# Mutating a minibinder against an Archease domain-containing protein

The starting design is an 87-residue minibinder with no reliably modelled position on its target, an Archease domain-containing protein from Ecdysozoa. All structures and binding effects here are computational estimates that only experiments could confirm.

Target sequence: MEVEFNKNDIEFPVKKYEYLDHTADVQLHAWGSSMKEAFEQCGIAMNGYMTDLETVSVEKCYKIEAQGDDLENLLFRFLDELLFLFCAEPFLIARKIDITKFDLETFSVECLCYGEPFDLQRHPQGTEVKAITYSAMQINQEPERNYYEVFVIIDI

Starting binder sequence: QLFALQQQIARILRRYGGIDDDIYRRIFRFILRYVFRGDVFGPDADVDELLERFLEEVGDAHEFTEEQLRVIRQLLQIYLDYRRENQ

Predicted complex (target, then binder):
Amino acid sequence: MEVEFNKNDIEFPVKKYEYLDHTADVQLHAWGSSMKEAFEQCGIAMNGYMTDLETVSVEKCYKIEAQGDDLENLLFRFLDELLFLFCAEPFLIARKIDITKFDLETFSVECLCYGEPFDLQRHPQGTEVKAITYSAMQINQEPERNYYEVFVIIDI
Amino acid sequence: QLFALQQQIARILRRYGGIDDDIYRRIFRFILRYVFRGDVFGPDADVDELLERFLEEVGDAHEFTEEQLRVIRQLLQIYLDYRRENQ
Repeated sequence: MEVEFNKNDIEFPVKKYEYLDHTADVQLHAWGSSMKEAFEQCGIAMNGYMTDLETVSVEKCYKIEAQGDDLENLLFRFLDELLFLFCAEPFLIARKIDITKFDLETFSVECLCYGEPFDLQRHPQGTEVKAITYSAMQINQEPERNYYEVFVIIDI
Repeated sequence: QLFALQQQIARILRRYGGIDDDIYRRIFRFILRYVFRGDVFGPDADVDELLERFLEEVGDAHEFTEEQLRVIRQLLQIYLDYRRENQ
């Protein structure tokens, strides 16, 4: 769902993710000072694997929602919604993701995705992401250190 | 190119008008789960096997018209062909 926003208010977070080798696939490793931030960083990591995020302007904002049965299922469905946002209209590459509601009692998220439609004439093609997987998925919480991290293997 | 394929599919959906975003979202999730993963259907699986399984996943809550089924079948075939060419 497209939403209105002010481009001048957009600040980009520092990078808190990395890509790890996993045979023919890739493992996303993302972290943050909250579970919300770890999820946001993981979503950006996935988008950053598909193109060079520095080529992506913030022209559009879309709201998405995800609901899971538990935290791992929620992470899966959250990433799946982001992948769908790229794979169908509006074909969005999300350069910034802002989770505006994150409910651990109902395992639901609502977020704003900022970016623009992917355009092969403007954006270099990275690697095509075919699926989110549960293989080796980890969600680790160290609240005493304000450290939260996720590991997700994506099928390429 | 998967993105080029997705643009083609978006044009097909706009042309027919009978597949709304909810139905397309269900088709796409089925494709991600069962077609692109490759470990559920063998390399020789045909579109009729995919369609039968798709209807099992969503069919009790959904009634599809004959035209909708034809378009869904067409989309599944397009993705199946893509999988065969890119494995």

Each design is made by mutating the reference, the best binder so far, and is compared with it. The starting design is the first reference.

## Arginine in place of Leu2

Arginine in place of Leu2 is predicted to be detrimental to binding. It adds a positive charge at the start of the first helix, but neither version has a dependable pose, so no contact explains the loss.

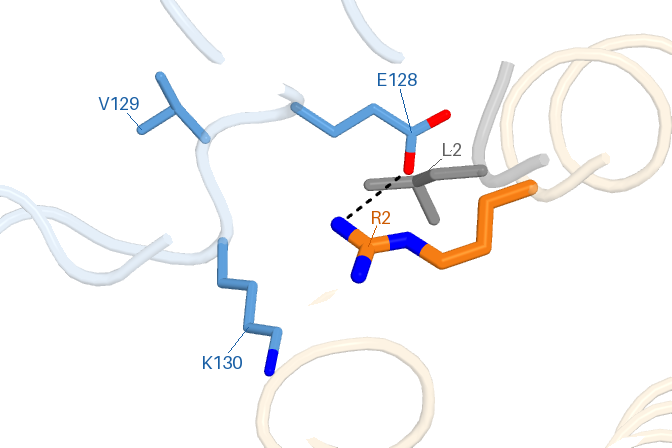
Arginine (orange) in place of Leu2 (gray), with target residues Glu128, Val129 and Lys130 (blue). Each close-up shows one of several predicted models, with close polar atoms joined by dashes; the discussion ignores those that don't recur across predictions.

## Glutamate in place of Phe36

Against the reference, glutamate in place of Phe36 is expected to lose on binding. An aromatic loop residue becomes acidic. The complex remains unresolved, leaving the cause open.

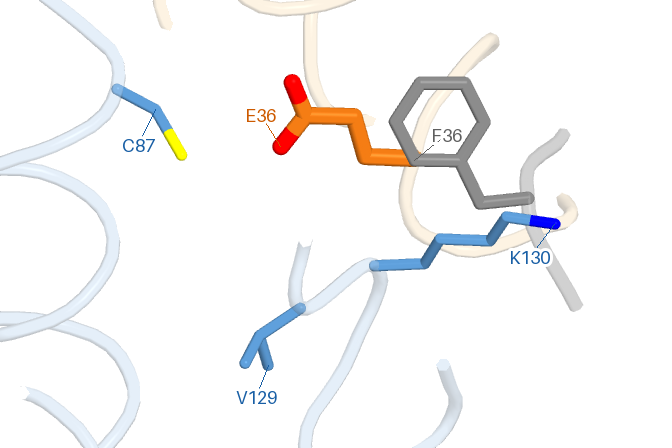
Glutamate in place of Phe36, with the target's Cys87, Val129 and Lys130.

## Histidine in place of Leu2

With histidine in place of Leu2, predicted binding is impaired. Again no clear interface forms. Histidine and arginine are both more polar than leucine, which may matter at this position.

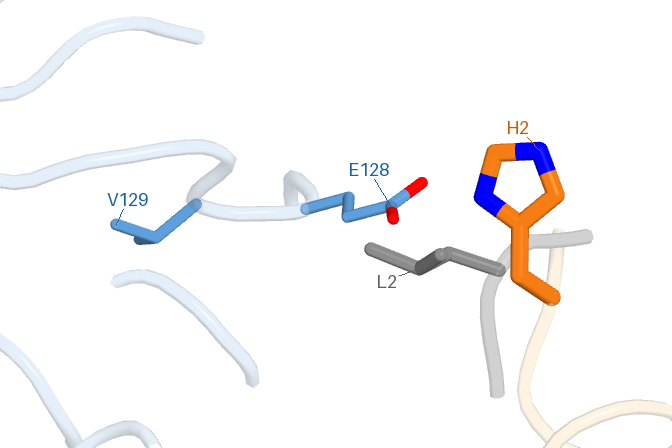
Histidine in place of Leu2, with the target's Glu128 and Val129.

## Leucine in place of Arg37

Modelling suggests that, with leucine in place of Arg37, the binder roughly retains its affinity. Removing this loop's positive charge does not settle the pose, and the mutation is not kept.

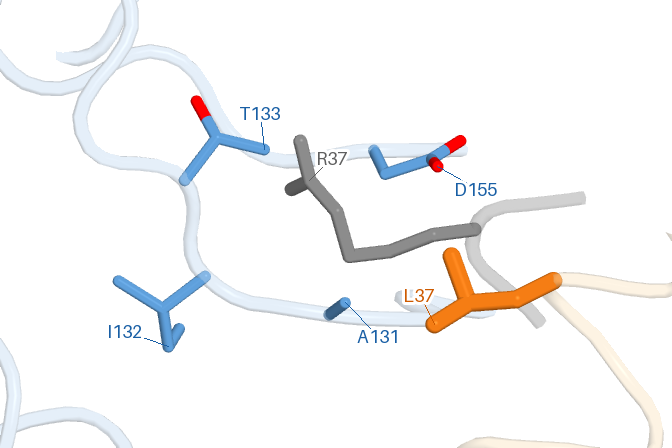
Leucine in place of Arg37, with the target's Ala131, Ile132, Thr133 and Asp155.

## Tyrosine in place of Leu2

Tyrosine in place of Leu2 is predicted to weaken binding. The pose is still uncertain. Charged, polar and aromatic replacements all fare worse, perhaps because leucine's compact, nonpolar side chain better suits the helix.

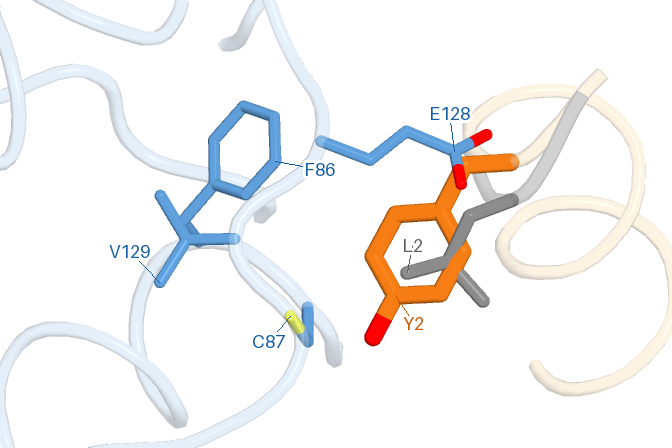
Tyrosine in place of Leu2, with the target's Phe86, Cys87, Glu128 and Val129.

## Tyrosine in place of Arg37

Tyrosine in place of Arg37 roughly ties with the reference on predicted binding and is set aside. There are no reliable contacts to compare, but tolerance of both leucine and tyrosine suggests that this position contributes little.

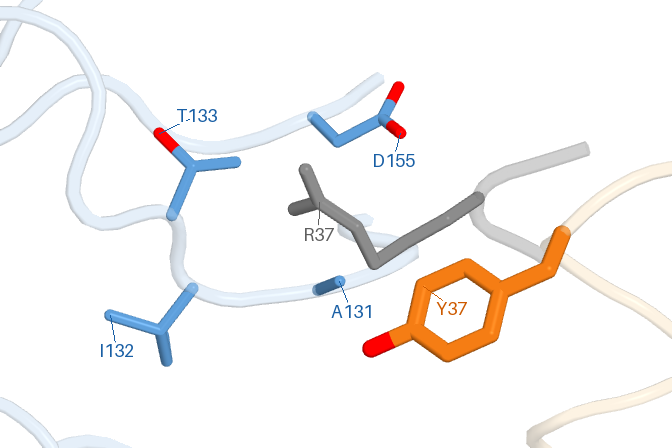
Tyrosine in place of Arg37, with the target's Ala131, Ile132, Thr133 and Asp155.

## Tyrosine in place of Gln7

Computed binding suffers with tyrosine in place of Gln7. A flexible amide in the first helix gives way to a bulky ring, with no trustworthy pose to show why that hurts.

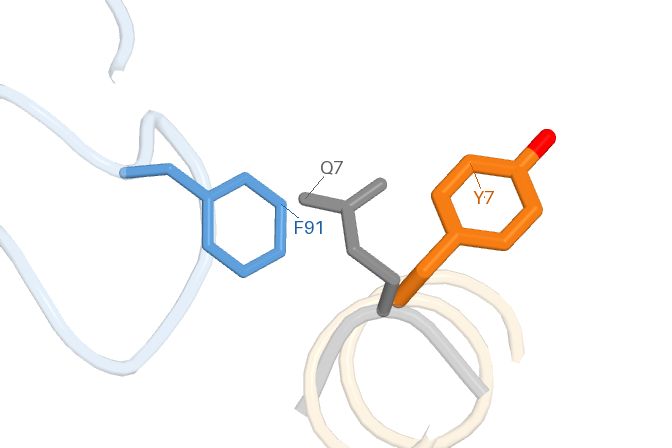
Tyrosine in place of Gln7, with the target's Phe91.

## Leucine in place of Phe3, phenylalanine in place of Tyr24 and glutamate in place of Arg37

With leucine in place of Phe3, phenylalanine in place of Tyr24 and glutamate in place of Arg37, the binder is modelled to lose affinity. The first helix loses a ring, the second loses a hydroxyl, and a loop charge is reversed. Placement stays uncertain, and these effects cannot be separated.

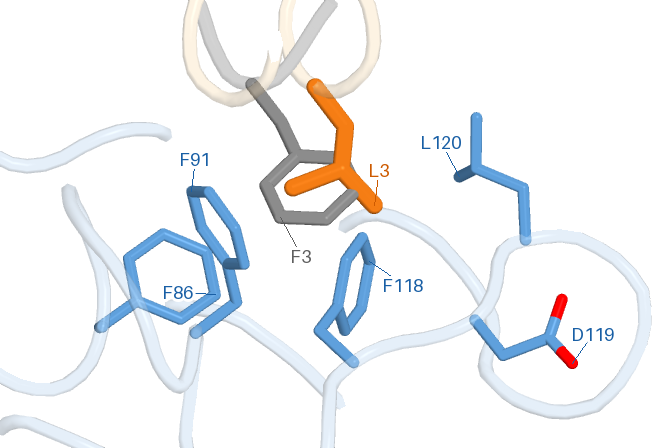
Leucine in place of Phe3, with the target's Phe86, Phe91, Phe118 and Leu120.

## Tryptophan in place of Gln7

Tryptophan in place of Gln7 is expected to be detrimental to binding. It yields no defined interface either. Together with tyrosine, it suggests that large rings are a poor fit here.

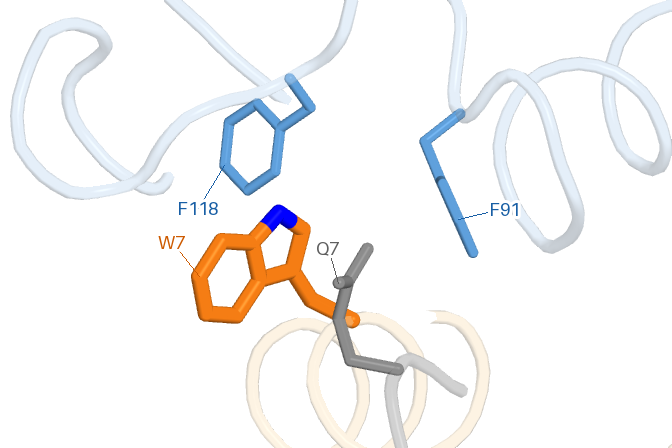
Tryptophan in place of Gln7, with the target's Phe91 and Phe118.

## Serine in place of Gln1

Serine in place of Gln1 wins on predicted binding, and this design becomes the reference. The binder now adopts a credible pose, although Ser1 only grazes the target's Gln125 and Glu128. Such light contact hardly explains the gain. A small residue may let the N terminus approach these loop residues more easily, or help initiate the first helix.

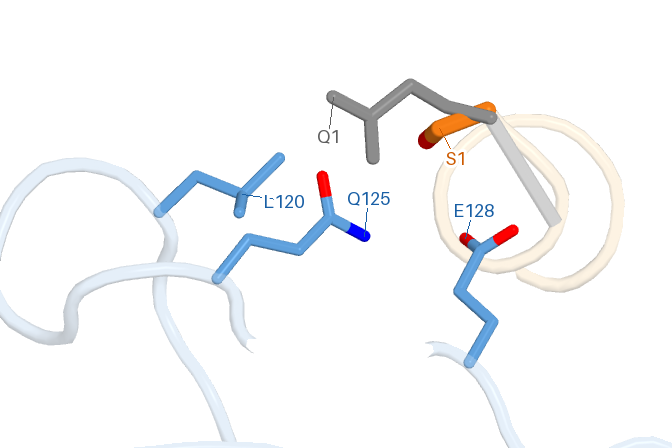
Serine in place of Gln1, with the target's Leu120, Gln125 and Glu128.

## Methionine in place of Gln6, leucine in place of Gln7 and tyrosine in place of Leu32

With methionine in place of Gln6, leucine in place of Gln7 and tyrosine in place of Leu32, predicted binding is impaired. In the first helix, positions 6 and 7 keep their respective target partners, Cys87 and Phe91. In the second, Leu32 rests against the target's Lys130, whereas Tyr32 hydrogen-bonds to Asp80 and lies along the target helix at Asp80, Leu83, Phe84 and Cys87.

Other contacts shift too. The binder's Tyr24 trades the target's Phe84 and Ala88 for Glu89, which the binder's Ala10 no longer touches. The binder's Phe28 and Arg29 pick up Ala88 and Phe84, respectively. This rearrangement may cost more than the new contacts provide, but no single mutation can be blamed, and none is kept.

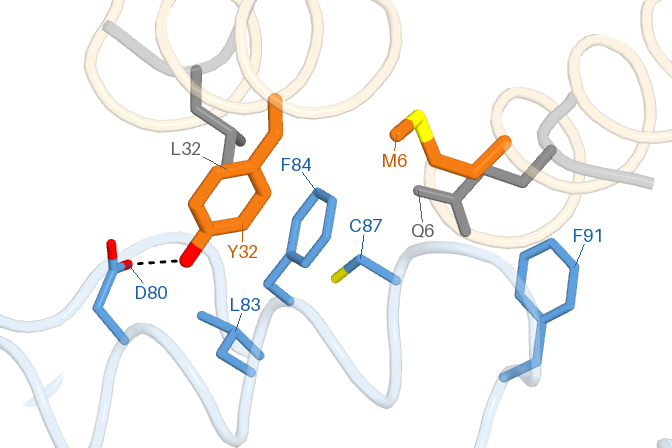
Tyrosine in place of Leu32 and methionine in place of Gln6, with the old binder laid onto the new pose and the target's Asp80, Leu83, Phe84, Cys87 and Phe91.

## Lysine in place of Gln7

Modelling suggests that lysine in place of Gln7 leaves affinity about the same, so the reference stands. Both side chains lie against the target's Phe91, and the binder's Leu32 gains a contact with the target's Leu83. Lysine's slender, flexible chain plausibly meets the ring much as glutamine's does.

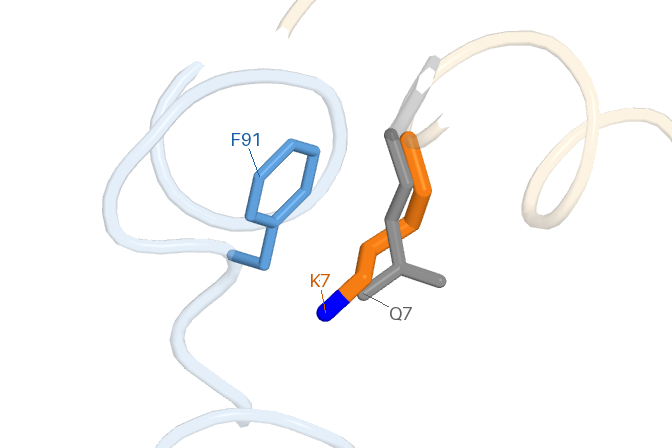
Lysine in place of Gln7, with the target's Phe91.

## Phenylalanine in place of Gln6, isoleucine in place of Phe28 and aspartate in place of Thr65

Phenylalanine in place of Gln6, isoleucine in place of Phe28 and aspartate in place of Thr65 are together predicted to benefit binding, and all enter the reference. Phe6 covers the target's Cys87 as glutamine does, but with a nonpolar ring. Ile28 keeps Phe28's contacts with the target's Phe84 and Cys87 and adds Ala88. Loop position 65 has no persistent target contact with either residue.

Elsewhere, the binder's Phe3 gains the target's Phe86, and the binder's Arg29 gains Phe84. The binder's Tyr24 leaves Phe84 and forms a hydrogen bond to the backbone of the target's Glu89. A better fit over this hydrophobic patch is a plausible explanation, though the credit belongs to the group.

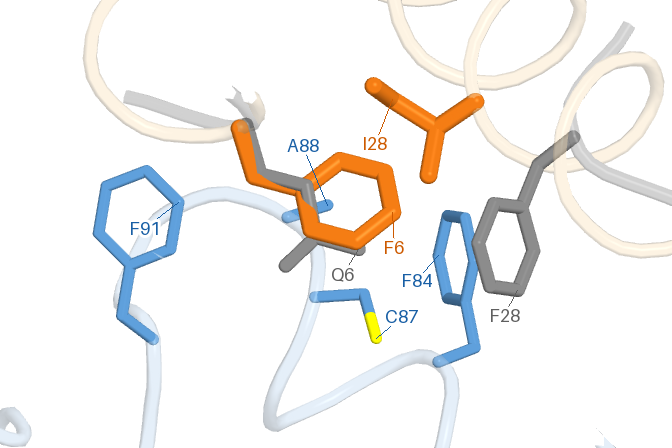
Isoleucine in place of Phe28 and phenylalanine in place of Gln6, with the target's Phe84, Cys87, Ala88 and Phe91.

## Methionine in place of Leu32

Against the reference, methionine in place of Leu32 is expected to win on binding, and it is carried forward. Leu32 now sits on the target's Phe84 and Cys87; methionine keeps both and also reaches Leu83. Its longer, unbranched chain probably follows this nonpolar surface more closely. Tyrosine also reaches Leu83 in a design that fares worse, so touching that residue is no guarantee of a gain.

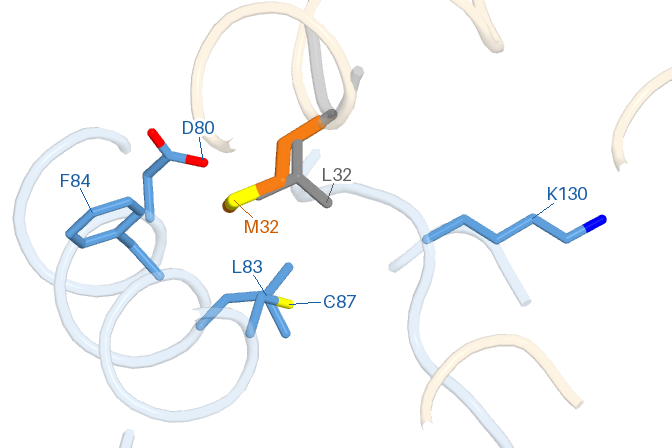
Methionine in place of Leu32, with the target's Asp80, Leu83, Phe84, Cys87 and Lys130.

## Leucine in place of Phe3, histidine in place of Arg14 and phenylalanine in place of Tyr24

With leucine in place of Phe3, histidine in place of Arg14 and phenylalanine in place of Tyr24, predicted binding is severely impaired. The binder loses its defined pose, and the mutations are discarded.

In the reference, Phe3 nestles among the target's Phe86, Phe91, Phe118 and Leu120, while its backbone hydrogen-bonds to Glu128. The binder's Arg14 forms a salt bridge with the target's Glu89, and Tyr24 touches Ala88 and hydrogen-bonds to the Glu89 backbone. Leucine offers less surface to the aromatic cluster, histidine is shorter than arginine and mostly uncharged, and phenylalanine lacks tyrosine's hydroxyl. Any or all of these changes could underlie the loss.

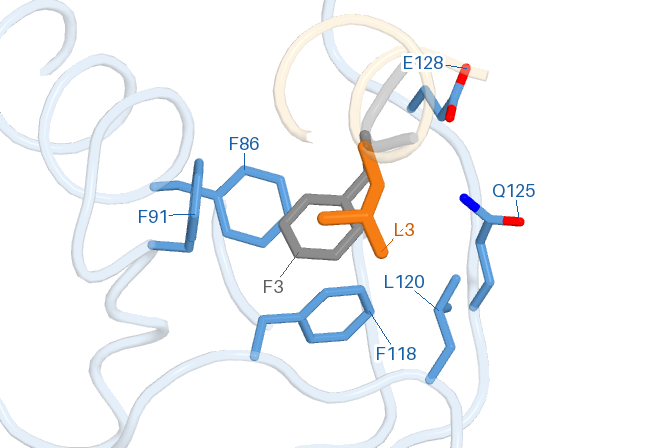
Leucine in place of Phe3, with the variant laid onto the reference's pose and the target's Phe86, Phe91, Phe118, Leu120, Gln125 and Glu128.

## The best design and what the target favors

The best design carries Ser1, Phe6, Ile28, Met32 and Asp65. It is predicted to bind far better than the starting design, with a confidently modelled interface.

Its sequence: SLFALFQQIARILRRYGGIDDDIYRRIIRFIMRYVFRGDVFGPDADVDELLERFLEEVGDAHEFDEEQLRVIRQLLQIYLDYRRENQ

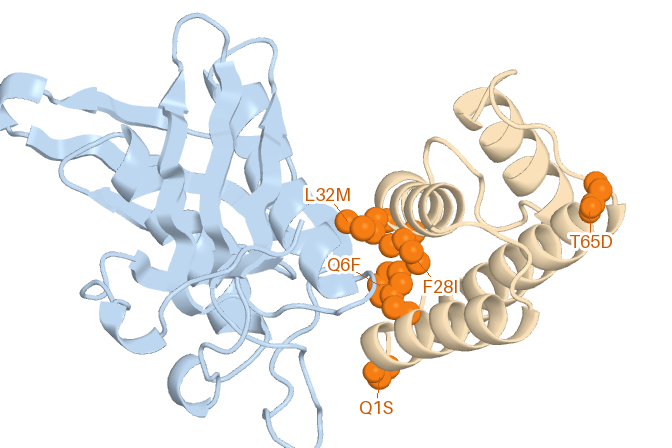
The final complex, with the target pale blue, the binder pale orange and side chains that differ from the start as orange spheres.

The predictions favor two binder helices covering the target's hydrophobic surface from Leu83 to Phe91. On the first, an aromatic residue at position 3 meets the target's Phe86, Phe91, Phe118 and Leu120, and another at position 6 covers Cys87. On the second, aliphatic side chains suit positions 28 and 32, with isoleucine over the target's Phe84, Cys87 and Ala88 and methionine over Leu83, Phe84 and Cys87.

Acidic target residues border this patch and are met by polar groups. Glu128 hydrogen-bonds to the binder's small Ser1 and to the backbone at positions 2 and 3. Glu89 pairs with the binder's Arg14, touches its Ala10, and takes backbone hydrogen bonds from its Tyr24 and Arg25. Glu81 forms a salt bridge with the binder's Arg29.

The models favor keeping leucine at binder position 2 and a slender glutamine or lysine at position 7, while position 37 appears tolerant. They disfavor arginine, histidine or tyrosine at 2, large rings at 7 and glutamate at 36, although those comparisons lack reliable poses. Above all, they argue against replacing the binder's Phe3, Arg14 and Tyr24 together.